Biochemist: Which surface does the binder cover? The target is a TfoX N-terminal domain-containing protein from Pseudomonadota, and the binder is an 89-residue helical minibinder.

Target: MASDPGIVAFILEQIASAGDVRARPMFGEYGLYCDDRMVAMVCDDQLFVKPTPGGRAYVSAGADAGAVDEAPRYPGAKPCLLIDADRWDDADWLAGLVRISAAELPLPKPKAPKPKVPKTPKPRPPR

Starting design: GEEEHKEFVREIAATETPDFVDYLIYNLLRLYASRIVELAKKGEDEEELKSEIRGYGGIAKFAEETPELREMFLRINKVVLEQMKKALQ

Predicted structure:
Amino acid sequence: MASDPGIVAFILEQIASAGDVRARPMFGEYGLYCDDRMVAMVCDDQLFVKPTPGGRAYVSAGADAGAVDEAPRYPGAKPCLLIDADRWDDADWLAGLVRISAAELPLPKPKAPKPKVPKTPKPRPPR
Amino acid sequence: GEEEHKEFVREIAATETPDFVDYLIYNLLRLYASRIVELAKKGEDEEELKSEIRGYGGIAKFAEETPELREMFLRINKVVLEQMKKALQ
């Protein structure tokens, strides 16, 4: 249903070397950002990394026969790289993947400028 | 509540990528769905259960009536309703 904020904090620690990382709450789940790109999502305590050509190559480069699966967060969603929790302990590897994703993903579109518009959804979602 | 959630979705839909909006709508509907499942299983707070069901319906109606969100919402809603059905068995 929702994701444990302790899991999110741990993942952020593991990927801290990838860049300027932060988590954004999204109604009980989380979006993870690196250098202002949403590189991953934590949903149902599972880590989904947005795929990029470099990211796919990176996860395939290990000799692991059980390579990282591609799976959607729900049927019909775009597939992501589903990173097994056993891999989260390897901080260098995980940060490497996040770094590649951040480098290959585009920045979010800016909104058209307005005078002092409260553009951001800074307020936390209602409980 | 429901109105605040609608305003948030409307603002995000105007400024964010479709993948982000998809993720946001999915999580929002699941938030209401999980509250509904929890309350229904307890069987203790009929008024609160009704309120959450109305909230879900309000968000669903808003998304279905918003052209840029409608197709995305219909796909997501089907999934979330099935998840609720399974959770209630």

Structural biologist: It covers strands carrying the target's Met26, Met38 and Met41, and loops bearing Phe27, Arg73 and Tyr74, mostly with its second helix. All the structures and outcomes here are computed predictions, untested by experiment.

Biochemist: The first trial is Phe20Glu. What does it do?

Structural biologist: The binder's Phe20, in helix 2, rests against target Met26 and Met38. With glutamate, predicted binding is greatly improved. Glu20 keeps the Met38 contact and adds a salt bridge to target Arg24 and a hydrogen bond to Tyr33. The binder shifts, and its Glu11 also engages Arg24. An acid probably suits this partly polar patch better. This variant becomes the template, the running best on which mutations are made.

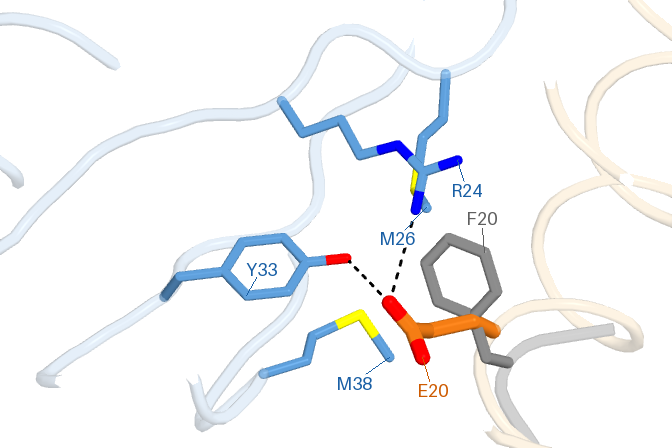
Phe20Glu, with the old side chain gray, the new one orange, and target Arg24, Met26, Tyr33 and Met38 blue. The close-ups each come from a single predicted structure, whose polar contacts are dashed; the text follows the consensus of the predictions, so the two can differ.

Biochemist: What about Tyr23Leu together with Leu24Ala?

Structural biologist: In helix 2, Tyr23 touches target Met26, Tyr30, Met41 and Arg73 and hydrogen-bonds to the backbone of Tyr30 and Val42, while Leu24 meets target Met26 and Phe27. The modelled interaction gets much weaker. Leu23 reaches only Met26, and Ala24 just grazes its partners. Lost packing is the likely cause, though this trial cannot separate the mutations.

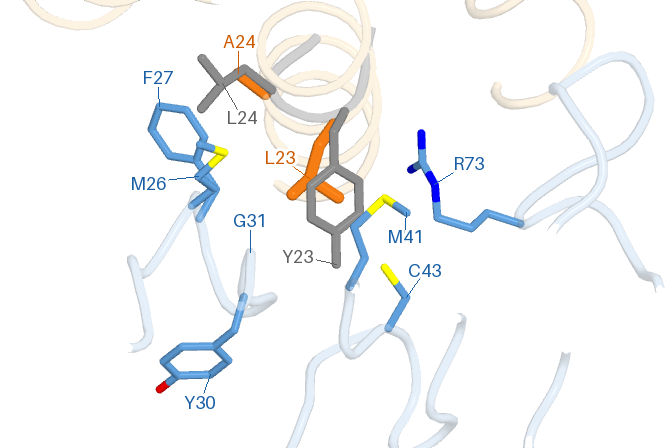
Tyr23Leu and Leu24Ala among target Met26, Phe27, Tyr30, Met41 and Arg73.

Biochemist: And Tyr26Ile, further along that helix?

Structural biologist: The binder's Tyr26 lies against target Tyr74. Isoleucine is predicted to impair binding severely. The variant cannot be placed reliably, so its contacts are unknown, but a short branched side chain may be a poor substitute for ring-to-ring contact.

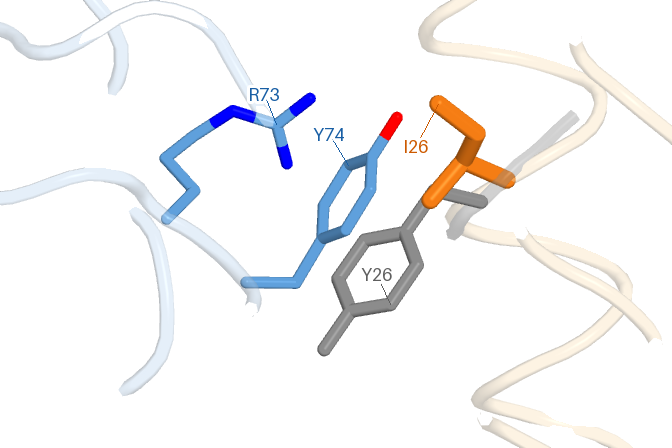
Tyr26Ile laid onto the template's pose, beside target Arg73 and Tyr74.

Biochemist: How does Arg30Lys fare?

Structural biologist: Arg30, also in helix 2, forms salt bridges with target Glu29 and Asp44. Predicted binding is essentially unchanged. Lysine preserves those bridges and touches target Met1, so either positive side chain seems to serve. The template keeps arginine.

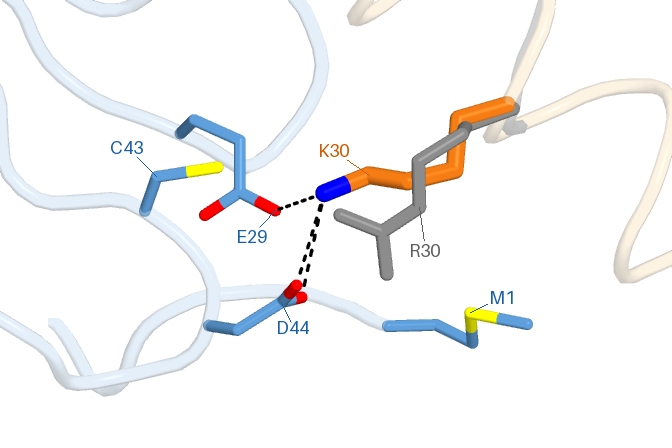
Arg30Lys with target Met1, Glu29, Cys43 and Asp44.

Biochemist: And Arg30His?

Structural biologist: This replaces the same salt-bridging arginine, and predicted binding is reduced. His30 touches target Met1 but pairs with neither Glu29 nor Asp44. Being shorter and mostly uncharged, histidine probably cannot satisfy these acids as arginine and lysine do.

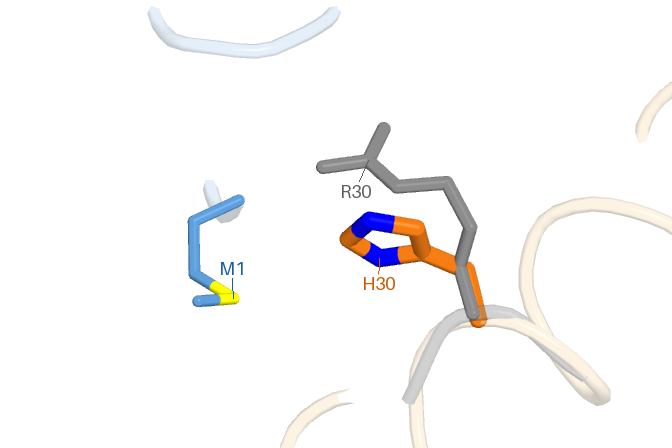
Arg30His beside target Met1.

Biochemist: What happens with Tyr23Trp?

Structural biologist: The binder's Tyr23 sits among target Met26, Tyr30, Met41 and Arg73. The tryptophan variant is expected to be a weaker binder. Its ring retains Met41 and Arg73 and reaches Met38 and Cys43, but leaves Met26 and Tyr30 and loses the backbone hydrogen bonds. The larger ring may not seat as well here.

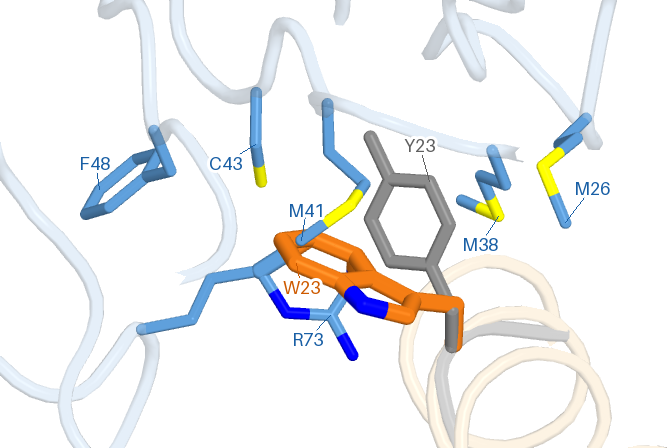
Tyr23Trp among target Met26, Met38, Met41, Cys43 and Arg73.

Biochemist: What does Leu28Tyr do?

Structural biologist: Leu28, in helix 2, is among the binder residues surrounding target Phe27. Predicted binding is sharply reduced. No dependable model of the complex emerges, so contacts cannot explain this; perhaps tyrosine is too bulky or polar for the space.

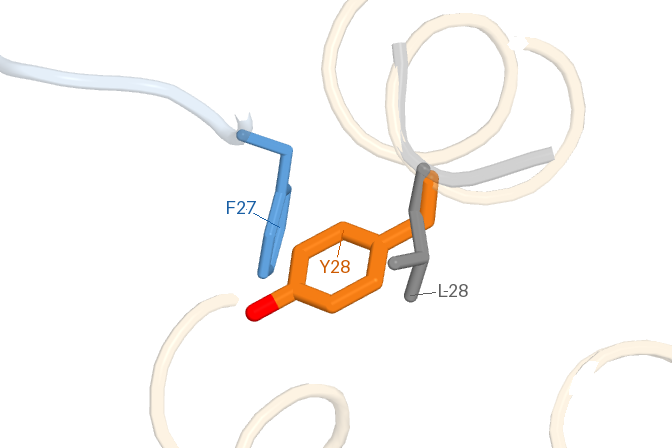
Leu28Tyr laid onto the template's pose, near target Phe27.

Biochemist: And Asp22Ala?

Structural biologist: Asp22, in helix 2, forms a salt bridge with target Arg73, and both touches and hydrogen-bonds to Tyr74. The mutation is predicted to weaken binding. Alanine only brushes Tyr74, and the binder shifts, rearranging its helix 1 contacts. The missing carboxylate is the likely reason.

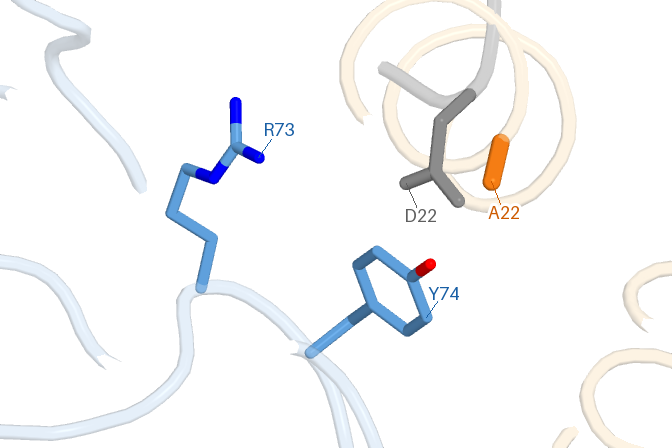
Asp22Ala with target Arg73 and Tyr74.

Biochemist: What about Leu24Ala by itself?

Structural biologist: The binder's Leu24 contacts target Met26 and Phe27. With alanine, predicted binding stays about the same, so the template stands. Ala24 hardly reaches Phe27, but the binder moves, bringing its His5 against target Phe27 and its Phe8 against Met26, which may compensate. This points to Tyr23Leu as the main liability in the earlier pair.

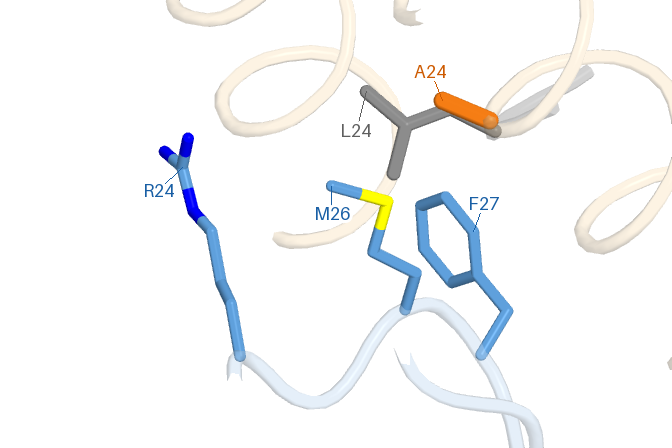
Leu24Ala with target Arg24, Met26 and Phe27.

Biochemist: How about Leu24Val with Val79Ile?

Structural biologist: Leu24 again starts against target Met26 and Phe27, while Val79, in helix 4, touches target Tyr74. Together the mutations are predicted to weaken binding greatly. Val24 keeps its partners, and Ile79 holds Tyr74 and adds Pro75. However, the binder's Ile76 leaves Tyr74, and its Thr15 loses a hydrogen bond to target Arg24. These modest changes don't readily explain so large a drop, and neither mutation can be blamed alone.

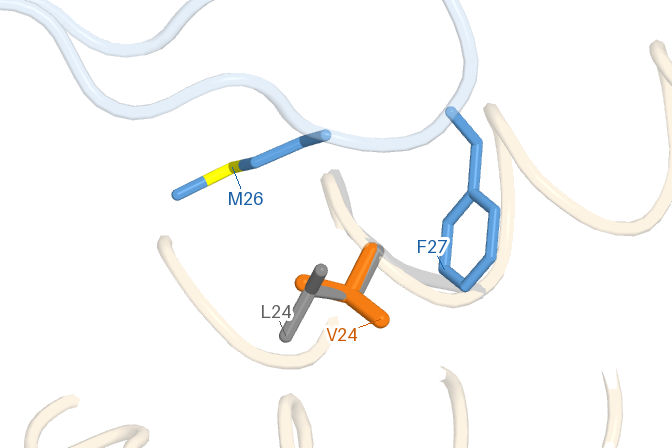
Leu24Val beside target Met26 and Phe27.

Biochemist: And Glu7Arg with Asn27Ser?

Structural biologist: Glu7, in helix 1, touches target Phe27. Asn27, in helix 2, hydrogen-bonds to the backbone of target Met26 and contacts Glu29. The modelled interaction gets weaker. Arg7 keeps Phe27 and adds a hydrogen bond to the backbone of target Pro25, whereas Ser27 retains only Glu29. Serine may be too short to reach Met26, but its effect isn't isolated.

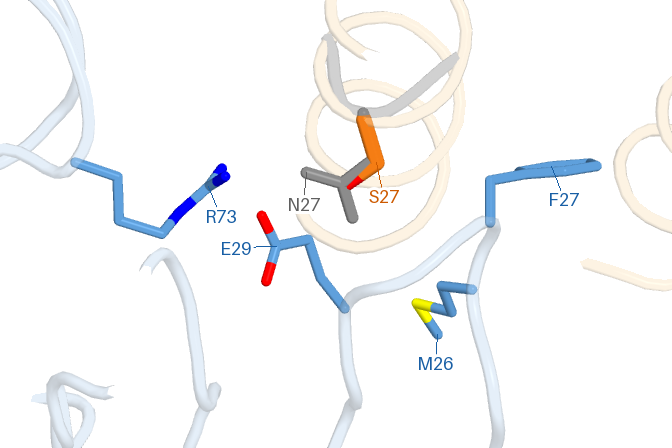
Asn27Ser with target Met26, Phe27, Glu29 and Arg73.

Biochemist: What comes of Tyr23Phe?

Structural biologist: This removes the hydroxyl from the binder's Tyr23, which hydrogen-bonds to the backbone of target Tyr30 and Val42. Predicted binding is improved. Phe23 gives up those bonds but keeps target Met26, Tyr30, Met41 and Arg73 and adds Glu29 and Cys43. Taken with leucine and tryptophan, this suggests that the fit of a six-membered aromatic ring matters more than hydrogen bonding. Phe23 joins Glu20 in the template.

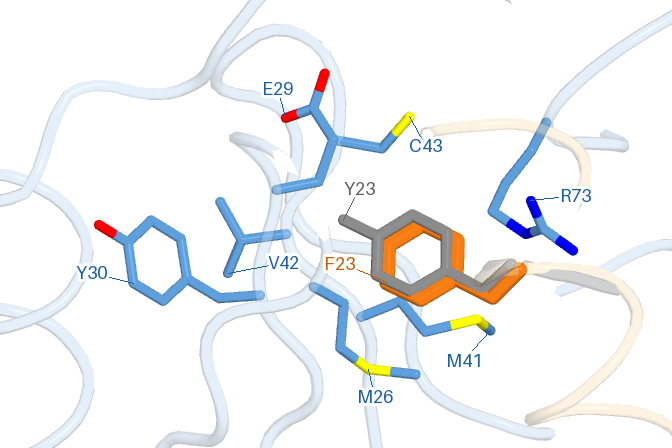
Tyr23Phe among target Met26, Glu29, Tyr30, Met41, Val42, Cys43 and Arg73.

Biochemist: And Asn27Tyr?

Structural biologist: In this template, Asn27 bonds to the backbone of target Met26 and touches Phe27 and Glu29. Tyrosine is predicted to impair binding. It lies against target Glu29 and Cys43 without that hydrogen bond. The binder shifts, its Phe23 leaving target Arg73 and its Ile76 and Val79 leaving Tyr74. This site probably favors a compact side chain that can reach the backbone.

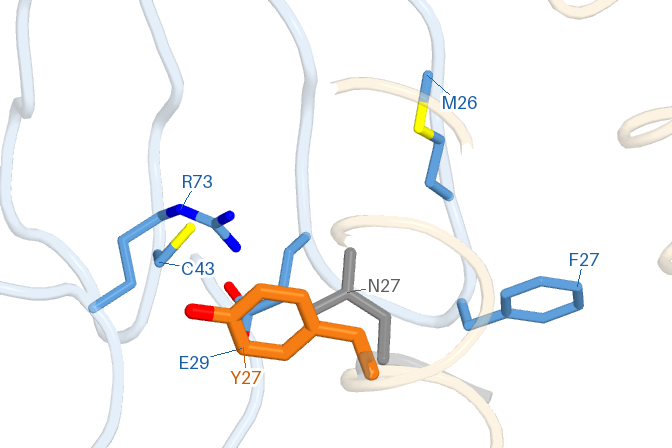
Asn27Tyr with target Met26, Phe27, Glu29, Cys43 and Arg73.

Biochemist: What does Glu47Tyr do?

Structural biologist: Glu47, in helix 3, has no consistent contact with the target. The modelled interaction is about as strong as before. Tyrosine finds no lasting partner either, presumably because the position lies outside the interface. The mutation is not carried forward.

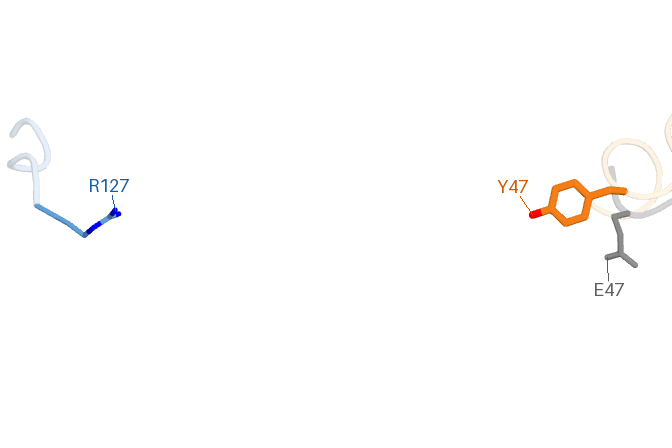
Glu47Tyr with target Arg127.

Biochemist: How about Glu16Gly with Leu24Ala?

Structural biologist: Glu16, in the loop before helix 2, skims target Pro108 and Lys109, and the binder's Leu24 contacts target Met26 and Phe27. This variant is expected to be a stronger binder and becomes the template. Gly16 makes no stable contact, and Ala24 only light ones. The binder resettles, with His5 against target Phe27, and Phe8 and Ile12 against target Met26, while its Glu7 and Glu11 let go of Phe27 and Arg24. A more flexible loop and a smaller side chain may together let helix 1 sit better. Leu24Ala was neutral on the earlier template, but Glu16Gly never appears alone, so the credit goes to the pair.

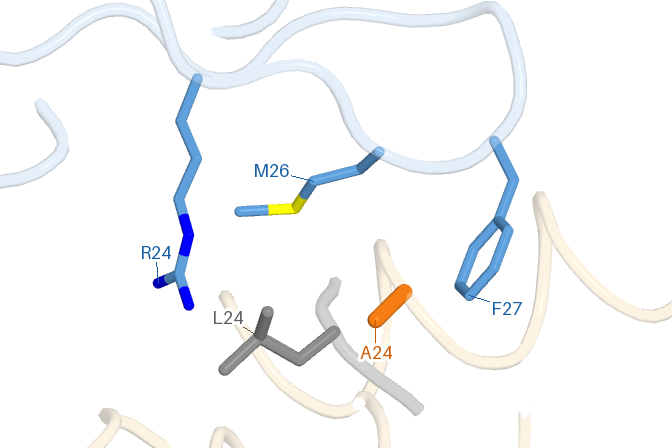
Leu24Ala near target Arg24, Met26 and Phe27.

Biochemist: And Asp22Val?

Structural biologist: The binder's Asp22 still pairs with target Arg73 and hydrogen-bonds to Tyr74. Predicted binding is reduced. Valine scarcely meets either, and the salt bridges from binder Asp19 to target Lys78 and from binder Glu20 to target Arg24 also disappear. As with alanine, a nonpolar side chain apparently cannot replace the acid.

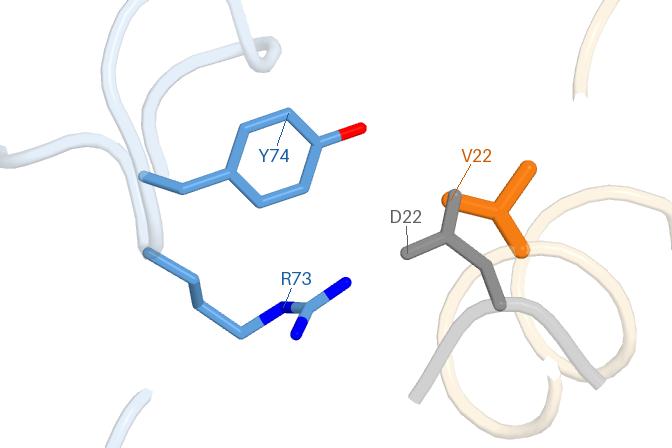
Asp22Val beside target Arg73 and Tyr74.

Biochemist: Which design ranks best overall?

Structural biologist: The one carrying Glu16Gly, Phe20Glu, Tyr23Phe and Leu24Ala. It is expected to be a much stronger binder than the starting design, and its interface is modelled with confidence.

Its sequence is: GEEEHKEFVREIAATGTPDEVDFAIYNLLRLYASRIVELAKKGEDEEELKSEIRGYGGIAKFAEETPELREMFLRINKVVLEQMKKALQ

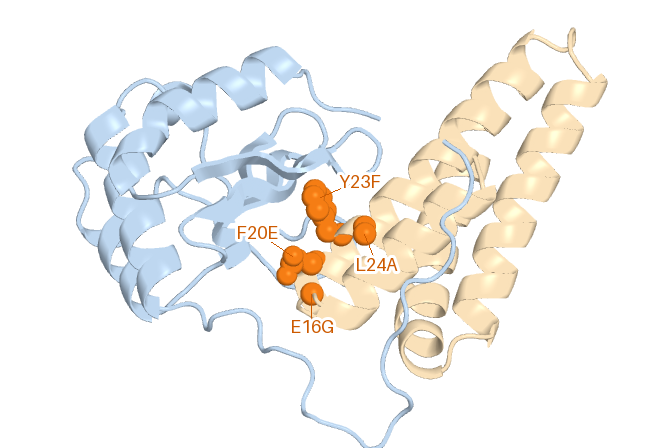
The whole final complex, with the target pale blue, the binder pale orange, and side chains that differ from the start as orange spheres.

Biochemist: So what does this target want from a binder?

Structural biologist: The predictions favor an interface carried by helix 2, with a nonpolar center and matching charges around it. Centrally, they favor phenylalanine at 23 against the target's strands, tyrosine at 26 against target Tyr74, asparagine at 27 for the backbone of target Met26, and leucine at 28 beside target Phe27. Around these, they favor acids at 20, facing target Arg24 and Tyr33, and at 22, facing Arg73 and Tyr74, plus arginine or lysine at 30 for target Glu29 and Asp44. Helix 1 helps cover Met26 and Phe27, with glycine at 16 and alanine at 24 favored as a pair, and helix 4 leans on Tyr74.

They disfavor nonpolar residues in place of those acids, tryptophan and probably leucine at 23, isoleucine at 26, tyrosine at 27 or 28, and histidine at 30. They also argue against combining Leu24Val with Val79Ile, or Glu7Arg with Asn27Ser.